Target, a CARDB domain-containing protein from Halodesulfurarchaeum: MERRTVLRATGTVLLGLTAGCLGDDEPEFMLRVVNQNFGAGPDGNLTVWVTVSNPGNERQSGTVYVKADLNDDSMVRVRDVTLDAHETTEIQITYDQVYDDVTSFTLDASVEESE

Starting antibody Fv: VH: EVQLVQSGAEVKKPGESLKISCKGSGYTSKYPWIGWVRQMPGKGLEWMGIIDDVNSDTRYSPSFQGQVTISADKSITTAYLQWSSLKASDTAMYYCARGLDVNYENDLGLWGQGTLVTVSS VL: DIVMTQTPLSSPVTLGQPASISCRSSQSVLEKGIELLVSWLQQRPGQPPRLLIYENSLRASGVPDRFSGSGAGTDFTLKISRVEAEDVGVYYCMQGLFHTYTFGGGTKVEIK

In silico complex, binder last:
């Protein structure tokens, strides 16, 4: 039994400073996962593609977390990305699993500011 | 073609300073991290540290913290490894290495040719 | 602190015979459930290291089919199905999550 999940994340982060609270404005973390998909890669193995975009005006770095449940095993892979303003990139993850033998798969990719 | 080209071999005396370089060419990568690896004669590989050449964010192995300085000049795609005062025990081969692209960033898929540093009286 | 322990230290092999190199990690899963992934490097005499296998089992570009990687959890293996003269050298397992690298101690493959 196979499942495919395509998750898309688009977001705008707004800083609301209208409440009169005074402090330093810091750039909002703007990196977003804008597409994720999975299927058979060139070698026939289960492959994940994650598209990350920087809609902001400043270069930013983030850590992409690719959370997966593969045949009832939970796993997390990570990729560090650095994107210039308005840049988009695609991350590819290949699992050591023949795609046609996958019985269950769920996927959730996110990006967070690097620590 | 994609490569890392290191500066040439060095013969030094204890107490002298040294700065060696690693220049990237033939490849435009969005992965800014460049690492340094030591190999003492007849020994294995030792991670020394790594630098983000855009942000100058540097991370050292605990064994090398305070022993060397890693720096970079992003305008010429060059990373540096330097000693303020060499010791005979710094005699080794030094490699720079990095990932080829965002998909292999942690796997050190690209290596320089090495810089042999000999420190002796 | 992840420790990578390789065995054997030396693997003399008759030309054309298989070789098998083991790497054991001190942990199978890192913080936040992140999967430990192992790469394998080859260092021929007088040459810099060369990536052979990444993410446990994927061959790097230009690496012959006789090299294969496998493993999960804490136990990882590099196999050379038919050792050739050009395969002489030292092999290292490696992990490098969050730009903190750990190398195994190395396994010397040589023709006996």
């Amino acid at each position: 039994m196979e499942r495919r999940t395509v998750l898309r994340a688009t977001g705008t982060v707004l800083l609301g400073l209208t409440a009169g609270c005074l402090g330093d404005d810091e750039p909002e973390f703007m990196l977003r996962v804008v597409n994720q998909n999975f299927g058979a890669g060139p070698d026939g193995n289960l492959t994940v593609w994650v598209t990350v975009s920087n809609p902001g005006n400043e270069r930013q770095s983030g850590t992409v977390y690719v959370k997966a449940d593969l045949n009832d095993d939970s796993m997390v892979r990570v990729r560090d990305v650095t994107l210039d303003a308005h840049e988009t990139t695609e991350i590819q993850i290949t699992y050591d699993q023949v795609y046609d033998d996958v019985t269950s798969f769920t996927l959730d990719a996110s990006v967070e500011e690097s620590e | 073609e994609v490569q890392l080209v290191q500066s040439g071999a060095e013969v030094k005396k204890p107490g002298e300073s040294l700065k060696i370089s690693c220049k990237g060419s033939g490849y435009t990568s969005k992965y800014p991290w460049i690492g340094w690896v030591r190999q003492m004669p007849g020994k294995g590989l030792e991670w020394m540290g790594i630098i983000d050449d855009v942000n100058s964010d540097t991370r050292y192995s605990p064994s090398f913290q305070g022993q060397v300085t890693i720096s970079a000049d992003k305008s010429i795609t060059t990373a540096y490894l330097q000693w303020s005062s060499l010791k005979a025990s710094d005699t080794a081969m030094y490699y720079c290495a990095r990932g080829l692209d965002v998909n292999y960033e942690n796997d050190l898929g690209l290596w320089g040719q090495g810089t042999l540093v000999t420190v002796s009286s | 602190d992840i420790v990578m322990t390789q065995t054997p230290l030396s693997s003399p092999v008759t030309l054309g015979q298989p070789a098998s190199i083991s790497c054991r990690s001190s942990q199978s899963v890192l913080e936040k459930g992140i999967e430990l992934l192992v790469s394998w490097l080859q260092q021929r005499p007088g040459q810099p290291p060369r990536l052979l296998i990444y993410e446990n089992s994927l061959r790097a570009s230009g690496v012959p089919d006789r090299f294969s990687g496998s493993g999960a959890g804490t136990d990882f293996t590099l196999k050379i199905s038919r050792v050739e003269a050009e395969d002489v050298g030292v092999y290292y397992c490696m992990q490098g999550l969050f730009h903190t690298y750990t190398f195994g101690g190395g396994t010397k493959v040589e023709i006996k």

The site is mostly strand surface, centred on target Val76 to Thr82. The light chain covers target Val76 and Val78 and forms salt bridges with Arg77 and Arg79, while the heavy chain reaches target Arg59, Asp80, Glu87 and Gln92. Numbering is sequential along each chain. All structures and binding effects here are computed, not measured.

## Candidate 1: Prolines in CDR-L1

Light-chain Gly33 grazes target Val76, Ile34 rests on target Val76 and Val78, and Leu37 lies against target Arg77. What follows from changing Gly33 to Pro, Ile34 to Pro and Leu37 to Ile?

Prediction: Computed binding goes down, so the start remains the current lead. The pose shifts, Pro34 misses target Val78, and light-chain Glu35 loses its backbone hydrogen bond to target Val76. Adjacent prolines may bend the loop away from this strand.

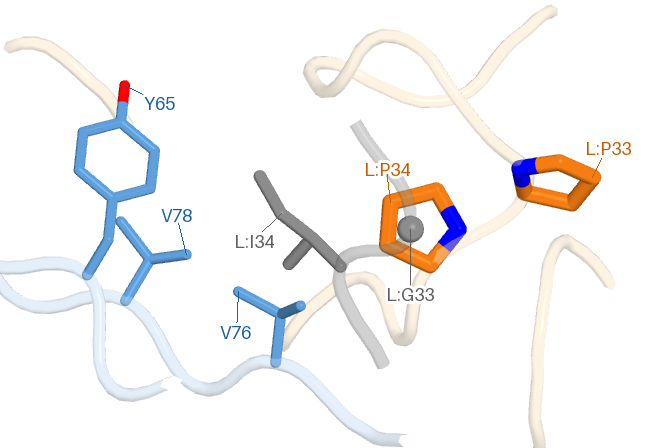
Light-chain Ile34 to Pro and Gly33 to Pro beside target Tyr65, Val76 and Val78, with old side chains gray, new ones orange and target residues blue. Throughout, dashed lines are the polar contacts of just the one model drawn; a bond that most other predictions lack is treated as absent in the text.

## Candidate 2: Charges in CDR-L1

Light-chain Lys32 hydrogen-bonds to target Tyr65 and pairs with target Glu115. What if Lys32 goes to Glu and its neighbour Gly33 to Lys?

Prediction: Predicted affinity is about the same, and neither change is kept. Glu32 gives up both partners, but in a shifted pose Lys33 meets target Ser74 and bonds backbone to backbone with target Val76, perhaps compensating.

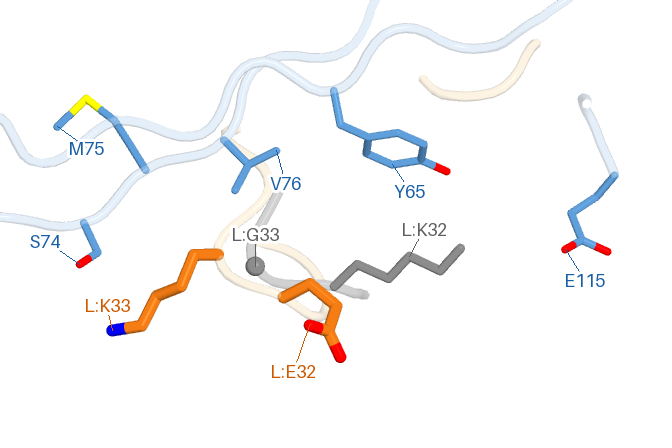
Light-chain Lys32 to Glu and Gly33 to Lys, with target Tyr65, Ser74, Val76 and Glu115.

## Candidate 3: Both CDR3 loops

Light-chain His99 hydrogen-bonds to target Asp80, which heavy-chain Val102 only brushes. How do His99 to Arg and Val102 to Asn fare?

Prediction: This candidate is predicted to bind better and becomes the current lead. Arg99 forms a salt bridge with target Asp80 and hydrogen bonds to target Thr82, Ser114 and the Val81 backbone. Heavy-chain Trp33 and Asp52 engage target Thr82 and Arg59, respectively. Asn102 makes little contact, so the long, positive arginine is the likelier contributor, though it is not tested alone.

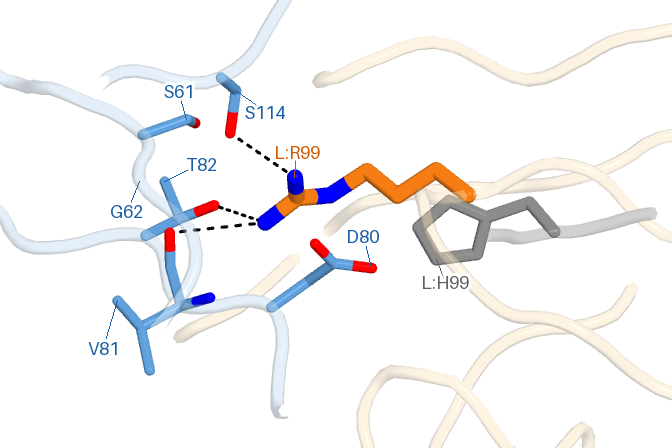
Light-chain His99 to Arg, with target Asp80, Val81, Thr82 and Ser114.

## Candidate 4: Along the central strand

Heavy-chain Trp33 bonds to target Thr82, Asn55 grazes target Arg59, and Glu105 contacts target Val81. Light-chain Leu97 covers target Val78. What do Trp33 to Tyr, Asn55 to Asp, Glu105 to Pro and Leu97 to Ile do?

Prediction: The candidate underperforms the current lead in silico. Ile97 keeps its contact and Pro105 meets target Asp80, but Tyr33 lacks the Thr82 bond and heavy-chain Asp52 loses its salt bridge. These polar losses may explain the decline.

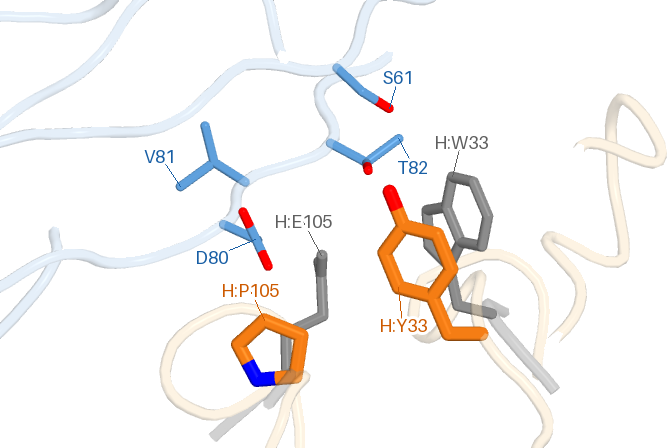
Heavy-chain Glu105 to Pro and Trp33 to Tyr, with target Asp80, Val81 and Thr82.

## Candidate 5: Three heavy-chain loops

Heavy-chain Lys30 and Tyr31 contact target Glu87, Asp52 pairs with target Arg59, and Asn106 bonds to target Asp80. What comes of Lys30 to Ser, Tyr31 to Phe, Asp52 to Gln and Asn106 to Tyr?

Prediction: Predicted affinity decreases. Tyr106 still bonds to Asp80, and Gln52 finds target Ser61. Removing the charged partners at 30 and 52 plausibly costs more, even though heavy-chain Asp53 takes over the Arg59 pairing.

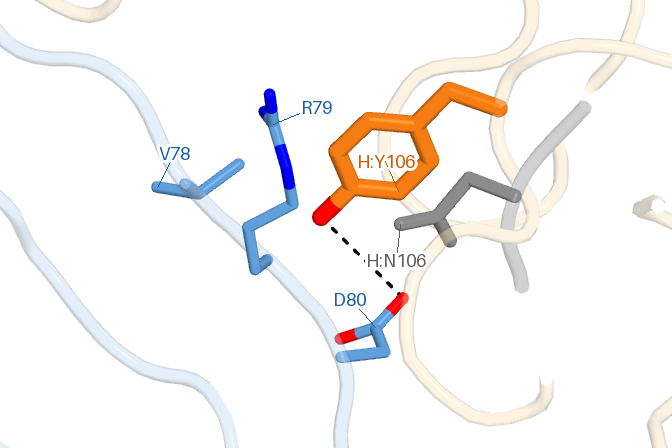
Heavy-chain Asn106 to Tyr, with target Val78, Arg79 and Asp80.

## Candidate 6: Exchanging polarity

Heavy-chain Pro32 has no lasting contact, heavy-chain Asn55 skims target Arg59, and light-chain Leu97 covers target Val78. What about Pro32 to Thr, Asn55 to Leu and Leu97 to Lys?

Prediction: Computed binding holds roughly level, and the current lead stays. Leu55 gains contact with target Ser114 while Lys97 mostly leaves Val78, possibly an even trade.

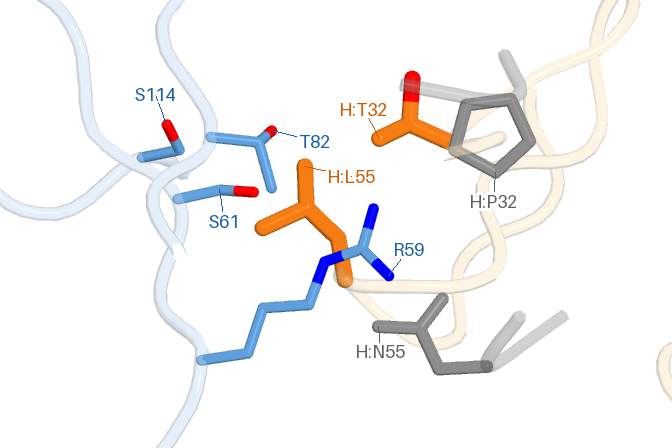
Heavy-chain Asn55 to Leu and Pro32 to Thr near target Arg59, Thr82 and Ser114, with the old binder overlaid on the new pose.

## Candidate 7: Hydrophobic size

Light-chain Ile34 sits against target Tyr65, Val76 and Val78, and light-chain Phe98 against target Thr63. What happens with Ile34 to Trp and Phe98 to Ile?

Prediction: The design is predicted to bind far worse, in a different pose. Trp34 trades target Val78 for target Leu7, and Ile98 leaves Thr63. The patch may suit a compact, branched side chain better than a bulky indole.

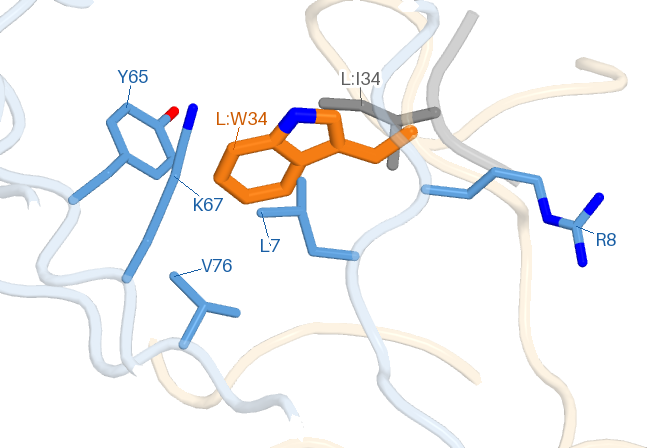
Light-chain Ile34 to Trp near target Leu7, Tyr65 and Val76, with the old binder overlaid on the new pose.

## Candidate 8: Rings in the heavy chain

Heavy-chain Asp53 has no stable contact, Asn102 brushes target Asp80 and Thr89, and Glu105 contacts target Val81. How do Asp53 to Pro, Asn102 to Trp and Glu105 to Pro fare?

Prediction: Computed binding goes up, and all three changes carry forward. The new residues touch the target lightly at most, although heavy-chain Asn103 now leans on target Gln92. Stiffer loops or less negative charge near Asp80 might help, but Pro105 also appears in candidate 4, so it guarantees nothing.

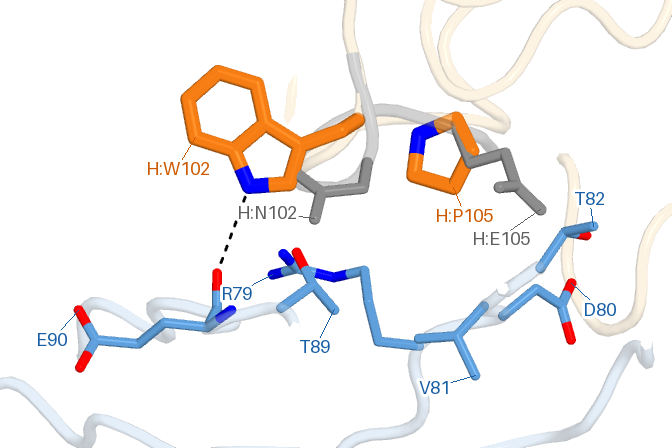
Heavy-chain Asn102 to Trp and Glu105 to Pro, with target Arg79, Asp80, Thr89 and Glu90.

## Candidate 9: Outside the main contacts

Heavy-chain Pro32 now grazes target Arg59, while light-chain Val38, Thr100 and Tyr101 make no lasting contact. What follows from Pro32 to Tyr, Val38 to Ala, Thr100 to Arg and Tyr101 to Ala?

Prediction: The candidate outperforms the current lead in silico and replaces it. None of the new residues holds the target, so direct contacts do not explain this. The effect may be indirect, since heavy-chain Lys30 gains bonds to target Arg59 and Asp84, and heavy-chain Asn55 settles against that arginine.

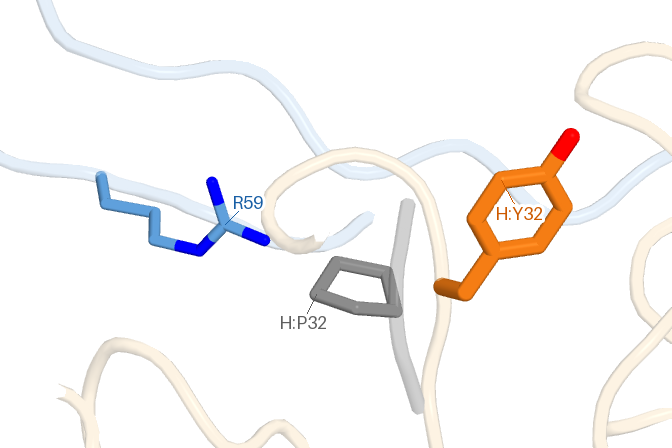
Heavy-chain Pro32 to Tyr, with target Arg59.

## Candidate 10: Beside two arginines

Heavy-chain Val54 and Asn55 lie against target Arg59, and heavy-chain Asn103 bonds to target Arg79 and Gln92. What do Val54 to Tyr, Asn55 to Asp and Asn103 to Lys do?

Prediction: Predicted affinity decreases sharply. No reliable pose emerges, so the new contacts are unknown. Lys103 might forfeit the Gln92 bond and repel Arg79, but the other changes could share the blame.

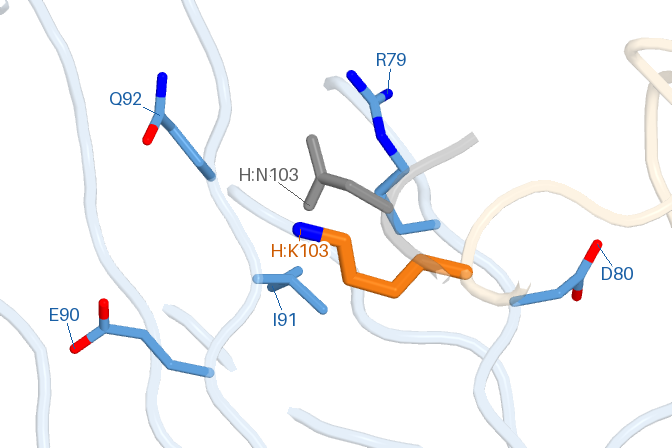
Heavy-chain Asn103 to Lys, overlaid on the earlier pose near target Arg79 and Gln92.

## Candidate 11: Side-chain length in CDR-H2

Heavy-chain Asp52 pairs with target Arg59, while the heavy chain's own Arg59 rests on target Glu115. What about heavy-chain Asp52 to Glu and Arg59 to Thr?

Prediction: Computed binding goes down steeply. Glu52 keeps the salt bridge and reaches target Thr82, which loses its bond to light-chain Arg99, while Thr59 misses Glu115. Crowding and the loss of a positive charge may both matter, though the contacts hardly explain so large a drop.

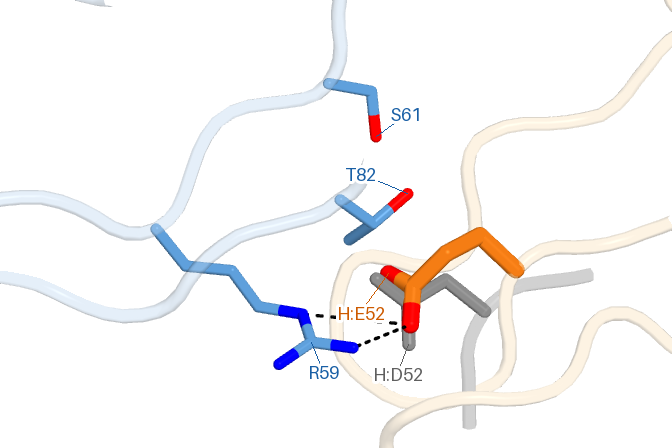
Heavy-chain Asp52 to Glu, with target Arg59, Ser61 and Thr82.

## Candidate 12: A more positive surface

Heavy-chain Pro105 rests on target Asp80, and light-chain Glu35 forms a salt bridge with target Arg77. What comes of Pro105 to Arg and Glu35 to Gln?

Prediction: This version is predicted to bind worse. Gln35 retains the backbone bond to target Val76 but loses the salt bridge, and Arg105 sits close to target Arg79. Both changes probably match this basic patch poorly.

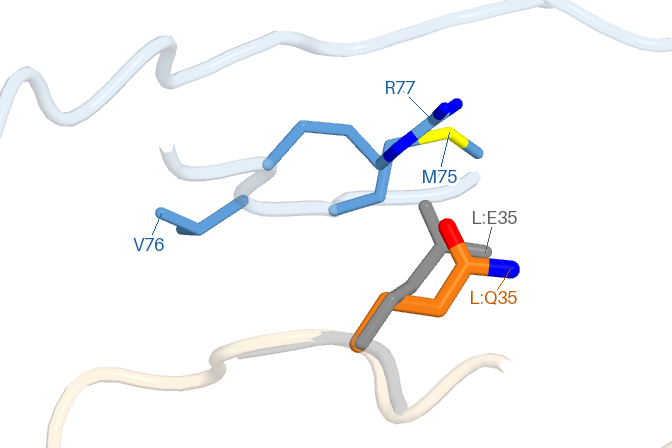
Light-chain Glu35 to Gln, with target Met75, Val76 and Arg77.

## Candidate 13: Nonpolar residues in both chains

Heavy-chain Trp33 and Pro105 contact target Thr82 and Asp80, respectively. Light-chain Ile34 covers the patch around target Val76, and Phe98 meets target Thr63. How do Trp33 to Met, Pro105 to Asp, Ile34 to Gln and Phe98 to Tyr fare?

Prediction: The candidate underperforms in silico by a wide margin and cannot be placed with confidence. Possible causes include a lost Thr82 bond, repulsion between Asp105 and Asp80, and polar Gln34 facing a hydrophobic patch.

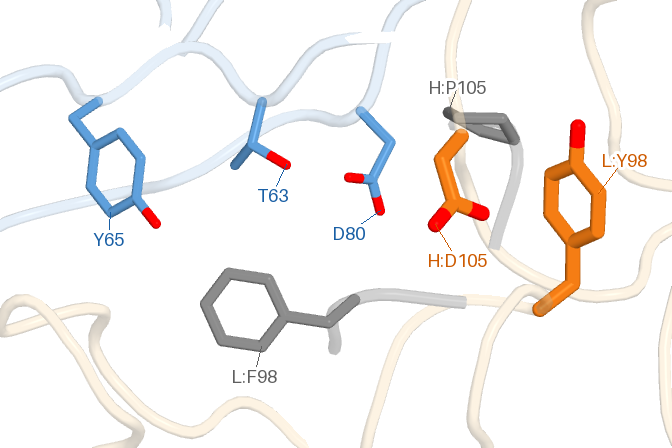
Light-chain Phe98 to Tyr and heavy-chain Pro105 to Asp, overlaid on the earlier pose near target Thr63, Tyr65 and Asp80.

## Candidate 14: Neighbours in CDR-H2

Heavy-chain Val54 and Asn55 both lean on target Arg59. What happens with Val54 to Pro and Asn55 to Lys?

Prediction: Predicted affinity is essentially unchanged, and the current lead stands. Both residues still contact that arginine, and Lys55 bonds to its backbone, perhaps offsetting the cost of like charges.

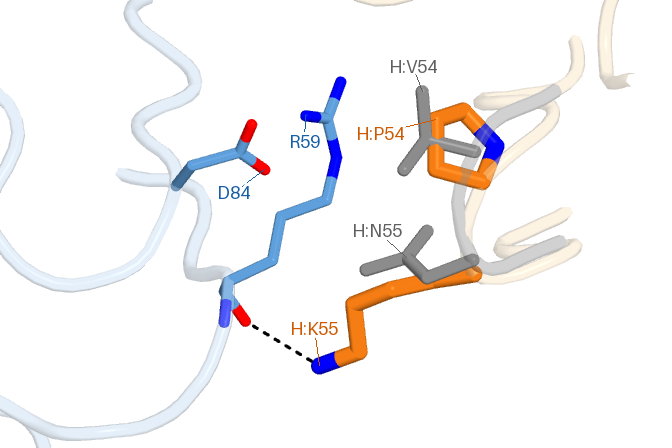
Heavy-chain Asn55 to Lys and Val54 to Pro, with target Arg59 and Asp84.

## What the target wants

Candidate 9, which includes the changes carried from candidates 3 and 8, ranks best and is predicted to bind far better than the start.

Its sequence: VH: EVQLVQSGAEVKKPGESLKISCKGSGYTSKYYWIGWVRQMPGKGLEWMGIIDPVNSDTRYSPSFQGQVTISADKSITTAYLQWSSLKASDTAMYYCARGLDWNYPNDLGLWGQGTLVTVSS VL: DIVMTQTPLSSPVTLGQPASISCRSSQSVLEKGIELLASWLQQRPGQPPRLLIYENSLRASGVPDRFSGSGAGTDFTLKISRVEAEDVGVYYCMQGLFRRATFGGGTKVEIK

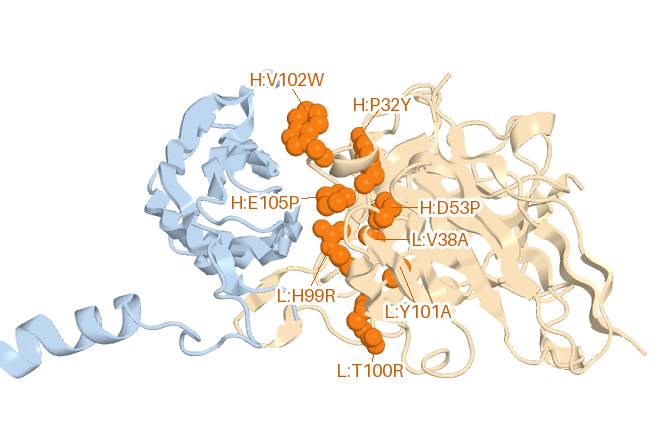
The final complex, with the target pale blue, the binder pale orange and side chains that differ from the start as orange spheres.

Changes always come in groups here, so single-position preferences are inferences. On the light chain, the predictions favor compact, hydrophobic Ile34 against target Tyr65, Val76 and Val78, acidic Glu35 and Glu55 at the target's Arg77 and Arg79 patch, aromatic Phe98 on target Thr63, and long, positive Arg99 reaching target Asp80 and Thr82.

On the heavy chain, they favor positive Lys30 by target Asp84 and Glu87, and the short acid Asp52 opposite target Arg59. Trp33, Asn103 and Asn106 supply hydrogen bonds to target Thr82, Gln92 and Asp80, respectively, and heavy-chain Arg59 meets target Glu115. Heavy-chain positions 54 and 55 tolerate some variety.

The predictions disfavor combinations that put proline, a bulky ring or a polar group at light-chain 34, replace heavy-chain Trp33 or Asp52, or bring positive charge toward target Arg79.